Mutating a nanobody against holo-[acyl-carrier-protein] synthase

The starting design was a 122-residue nanobody (VHH) that sat against a mostly helical face of holo-[acyl-carrier-protein] synthase from Heliobacteriaceae, holding on mainly through its CDR3 loop. Every structure here was modelled, and every statement about binding is a prediction drawn from the modelled interface rather than a measurement.

Target sequence (possibly one domain of the protein): MDSMAVGCDIVEISRIREAAQRHPRFLRRVFSPAEIAECESRPNPWQSFAARFAAKEAVIKALPAGCSPALTEMEVLRDPAGKPQLFFTGAAAGLVEKSGWNGWSVSLSHDRDHAIATVIAWRTKREEAMRCDL

Starting nanobody: QVQLQESGGGLVQAGGSLRLSCAASGNKISLYNVGWYRQAPGKEREFVAGIKRGGGTGYADSVKGRFTISRDNAKNTVYLQMNSLKPEDTAVYYCAVGIFTSFGLGDIFDYWGQGTQVTVSS

Numbering runs sequentially along each chain and follows no antibody scheme. The nanobody's F100, L105, I108 and F109 covered a largely hydrophobic patch around the target's F26 and F53. Its T101 hydrogen bonded to the target's E57, S102 lay against the target's L71, and G104 and D107 both engaged the target's R29. In CDR2, the nanobody's R53 sat near a like charge, the target's K61. A script chose the mutations, each made in the best design so far, which I call the working design.

Round 1 was G104D, in CDR3, where the glycine made a backbone hydrogen bond to the target's R29. The variant was predicted to bind more tightly and became the working design. The aspartate kept that bond and added no new contact, so the contacts do not explain the gain. One possibility is that replacing a flexible glycine steadied the loop.

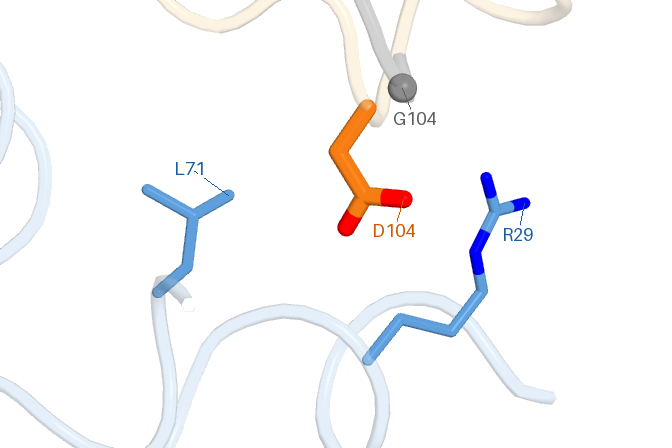
G104D beside the target's R29 and L71, with the old residue in gray, the new side chain in orange and target residues in blue. Only one of the repeated predictions is pictured each time, with dashes for its possible hydrogen bonds; the text goes by what most predictions agree on, which may be fewer bonds.

Round 2 tried G56S in CDR2, at a glycine that only grazed the target's A65. Predicted binding was essentially unchanged, and the glycine stayed. Serine brushed A65 just as lightly, which suggests that a small polar group had little to do at this edge of the interface.

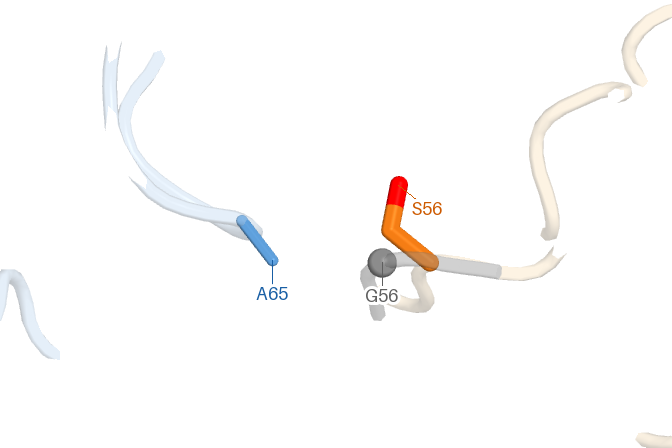
G56S with the target's A65.

Round 3 made K52R, also in CDR2, where the lysine had slight contact with the target's I60. This design was expected to be a stronger binder, and the mutation was carried forward. The arginine lightly touched both I60 and the target's A65. It kept the positive charge while offering a longer reach and a broad, flat end, which may have suited this surface, though such faint contacts are a thin explanation.

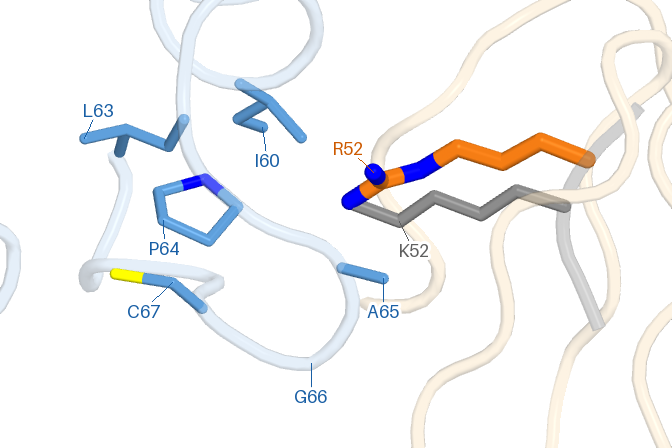
K52R with the target's I60 and residues L63 through C67.

Round 4 returned to CDR3 with I108L. In the working design, the isoleucine rested against the target's H23 and F26. The mutation was predicted to impair binding severely and was dropped. Leucine only skimmed the target's H23 and R29, and the whole nanobody shifted. Its R52 now packed against the target's I60, but its F100 came away from the target's V11, R15 and E57. Leucine and isoleucine are isomers that branch at different carbons, so the likely lesson is that shape mattered here as well as hydrophobicity.

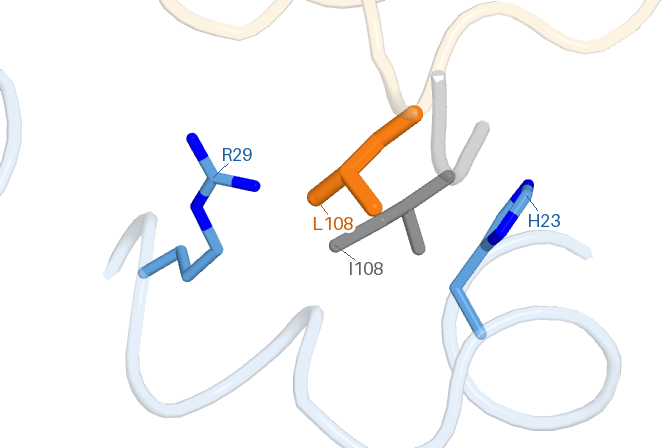
I108L with the target's H23 and R29, the two designs superimposed.

Round 5 was F100M, replacing a CDR3 ring that lay against the target's V11, R15, F53 and E57. By the model, the variant was far less likely to bind, so phenylalanine was retained. Methionine held on to F53 alone. A broad, rigid ring can cover both hydrophobic residues and the carbon stems of charged ones, and a thin, flexible chain probably could not span the same area.

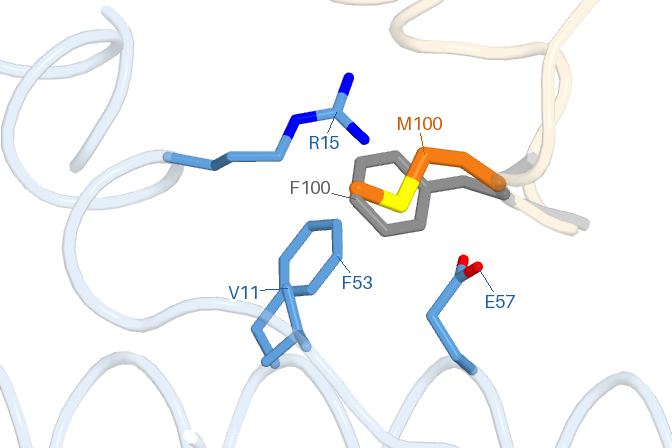
F100M with the target's V11, R15, F53 and E57.

Round 6 tested D104T, where the aspartate's link to the target was its backbone hydrogen bond to R29. The variant was predicted to bind about as tightly as the working design, which kept its aspartate. Threonine made the same bond. Since removing the charge made no real difference, attraction to R29 was probably not the source of the gain in round 1.

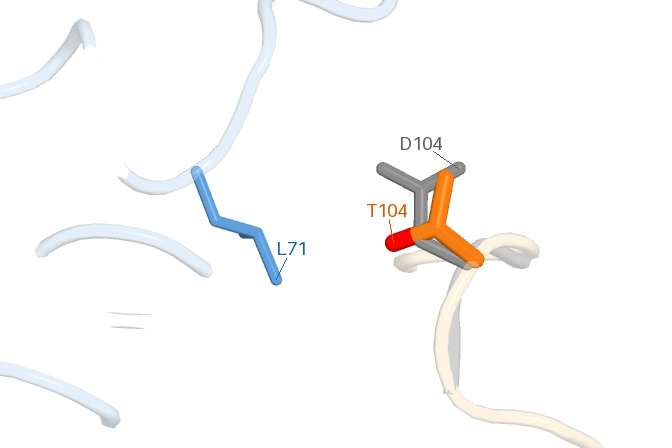
D104T with the target's L71.

Round 7 made F109I in CDR3. The phenylalanine was nestled among the target's R15, A19, F26 and F53. The result was expected to be a much weaker binder and was set aside. The model could not place this nanobody with confidence, so there were no new contacts to trust. The original fit suggests that a smaller aliphatic side chain could neither fill the hollow nor replace the ring's packing against the target's two phenylalanines.

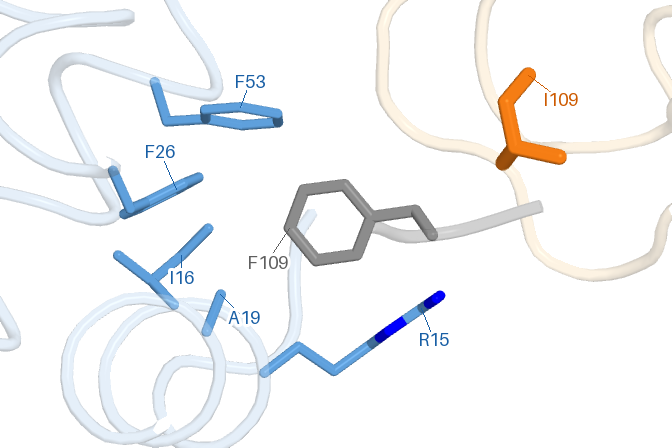
F109I with the target's R15, I16, A19, F26 and F53, the two designs superimposed.

Round 8 was T101K. This CDR3 threonine hydrogen bonded to the target's E57 through both backbone and side chain, and it leaned on the target's K61. The variant was predicted to bind far more weakly and was not kept. Lysine preserved the backbone bond and lay along the target's I60 and K61, but the side-chain bond was gone, and no salt bridge to E57 replaced it. Losing the well-placed hydroxyl probably hurt, and a positive charge next to K61 may have added to the cost.

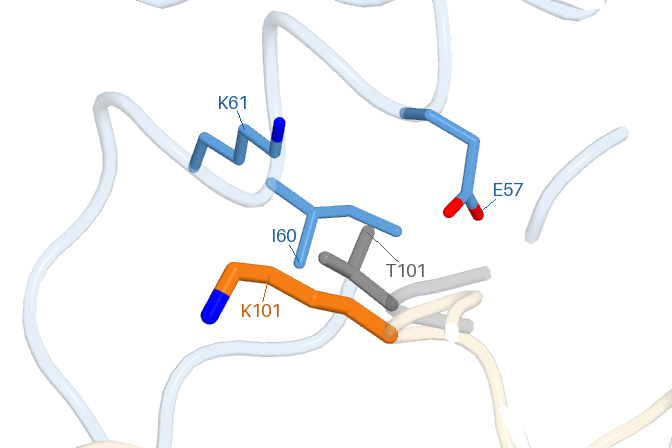
T101K with the target's E57, I60 and K61.

Round 9 tried G58L in CDR2, where the glycine made only glancing contact with the target's G66. The mutation was predicted to improve binding, and it joined G104D and K52R in the working design. Leucine packed against G66 and S68 in the target's loop, while the nanobody's T101 lost its contact with the target's K61. Glycine had apparently left room beside that loop, and burying a hydrophobic side chain there plausibly outweighed the lost contact.

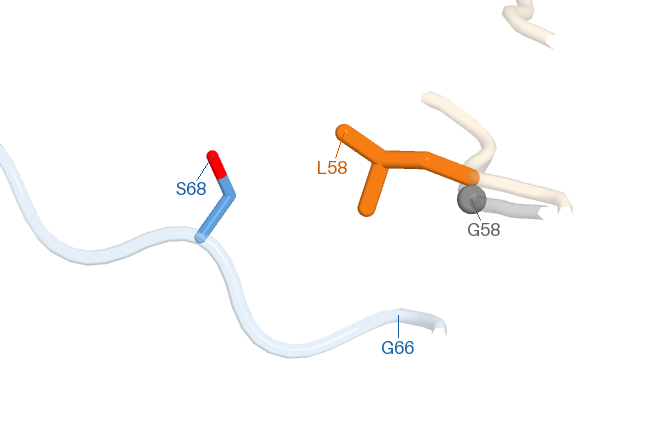
G58L with the target's G66 and S68.

Round 10 applied F109I to the updated working design, whose phenylalanine still sat among the target's R15, A19, F26 and F53. The model again rated the variant much less likely to bind, and it was dropped. As before, no reliable placement emerged. The extra packing in CDR2 seemingly could not make up for losing this ring.

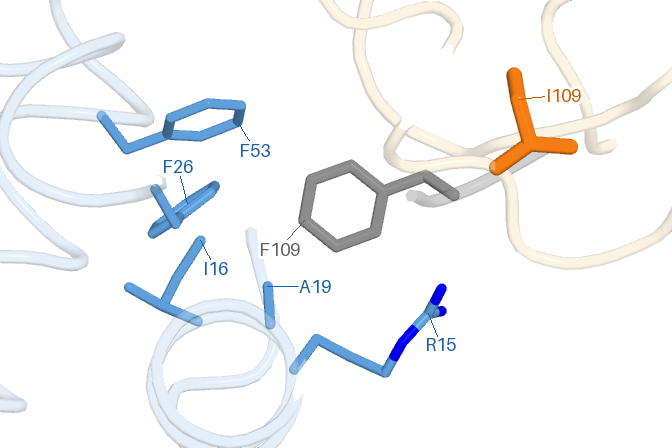
F109I with the target's R15, I16, A19, F26 and F53.

Round 11 was S102I in CDR3. By now the serine made a backbone hydrogen bond to the target's E57 as well as touching the target's L71. Isoleucine was predicted to impair binding greatly, so serine stayed. The model found no convincing way to seat the variant. A neighboring leucine might seem to invite a hydrophobic partner, but with the backbone held so close to E57, there was probably room for only a small side chain.

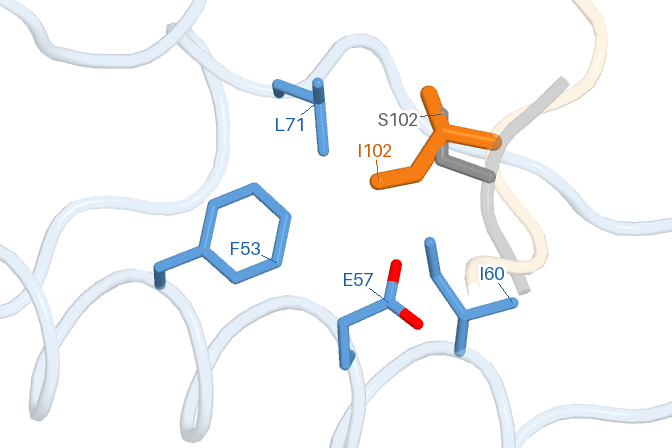
S102I with the target's F53, E57, I60 and L71, the two designs superimposed.

Round 12 made D107L, at the CDR3 aspartate that formed a salt bridge with the target's R29. This variant was expected to be a far weaker binder and was discarded. Its position on the target was too uncertain to read contacts from. Leucine is roughly the size of aspartate but cannot pair with an arginine, so the missing salt bridge is the likely cause.

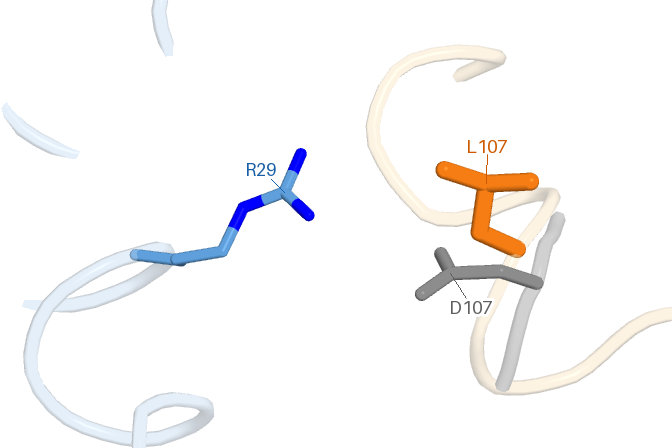
D107L with the target's R29.

Round 13 tested T101L. The threonine still held the target's E57 by backbone and side chain, and it now rested on the target's I60. The variant was predicted to bind more weakly and was not adopted, though the drop was less severe than with lysine. Leucine kept the backbone bond and packed against the target's I60 and K61. Both replacements lost the side-chain bond to E57, which suggests that it was worth more than added packing. Leucine's lack of charge may explain the milder penalty, although the two were tested in different working designs.

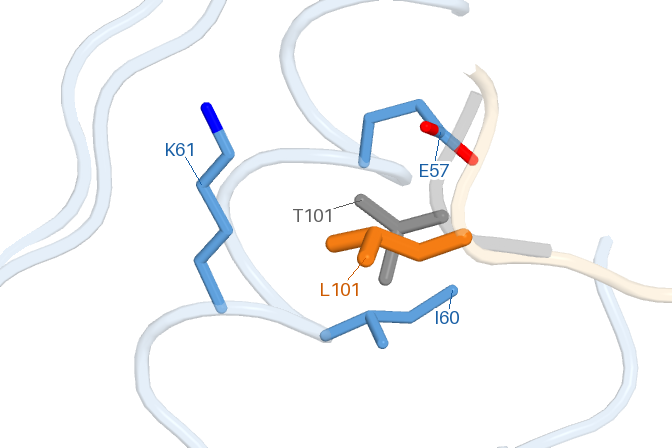
T101L with the target's E57, I60 and K61.

Round 14 was F109L, another change to the ring held by the target's R15, A19, F26 and F53. By the model, binding became far less likely, and the phenylalanine remained. Leucine touched F53 and made a backbone hydrogen bond to R15, but it no longer packed against R15, A19 or F26. The nanobody's L105 also picked up a contact with the target's R29. Together with the isoleucine results, this suggests that the hollow needed the size and flatness of an aromatic ring.

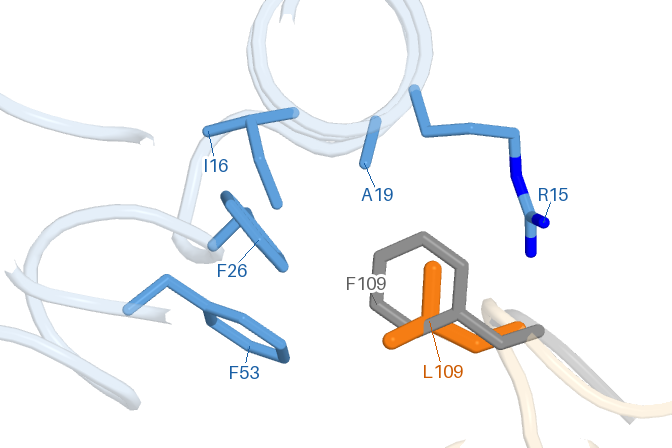
F109L with the target's R15, I16, A19, F26 and F53.

Round 15 tried S102L, at the serine that lay against the target's L71 and bonded through its backbone to the target's E57. The variant was predicted to bind much more weakly and was dropped. The nanobody adopted a different pose, with the leucine over by the target's F26 and R29. Two differently branched side chains had now upset the original arrangement, which points to a shortage of space at this position.

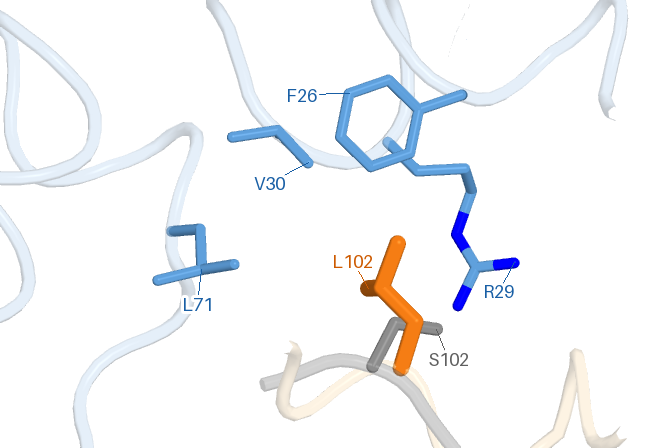
S102L with the target's F26, R29, V30 and L71, the two designs superimposed.

Round 16 made D104A, at the aspartate whose backbone bonded to the target's R29. The variant was expected to be neither a stronger nor a weaker binder, and the working design stood. Alanine preserved the bond. With aspartate, threonine and alanine all performing alike, the benefit at this position probably came from having a side chain in place of glycine.

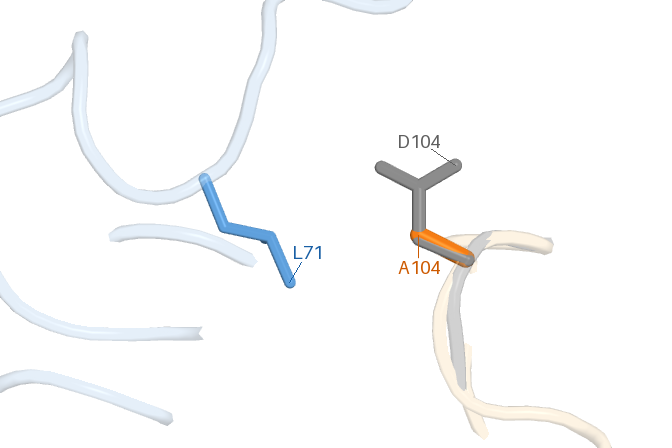
D104A with the target's L71.

The best design overall was the one from round 9, carrying K52R, G58L and G104D. It was predicted to bind far more tightly than the starting nanobody, and its interface was modelled with confidence. It also showed a backbone-to-backbone hydrogen bond between the nanobody's T57 and the target's G66, which cannot be assigned to any one mutation.

Final nanobody: QVQLQESGGGLVQAGGSLRLSCAASGNKISLYNVGWYRQAPGKEREFVAGIRRGGGTLYADSVKGRFTISRDNAKNTVYLQMNSLKPEDTAVYYCAVGIFTSFDLGDIFDYWGQGTQVTVSS

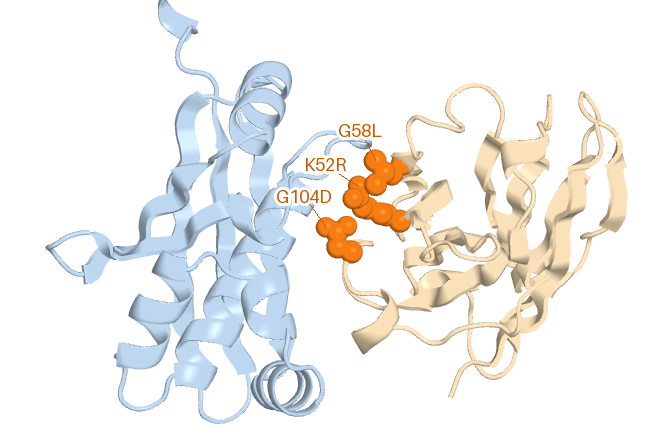
The final complex, with the target in pale blue, the nanobody in pale orange and the side chains that differ from the start as orange spheres.

For this target, the predictions favor a binder whose CDR3 closely fits the patch around the target's F26 and F53. That means phenylalanine at binder positions 100 and 109 and isoleucine at 108, with L105, which was never varied, packing alongside. They also favor specific polar partners: threonine at binder position 101 for the target's E57, and aspartate at 107 for the target's R29. Binder position 102 appears to need a small residue such as serine, while 104 accepts several modest side chains and seems better without glycine. In CDR2, the model prefers arginine at 52 and leucine at 58, next to the target's stretch from I60 to S68, and is indifferent between glycine and serine at 56. It argues against replacing the binder's rings with non-aromatic side chains, treating leucine as interchangeable with isoleucine at 108, adding bulk at 102, or giving up the side chains that pair with the target's E57 and R29.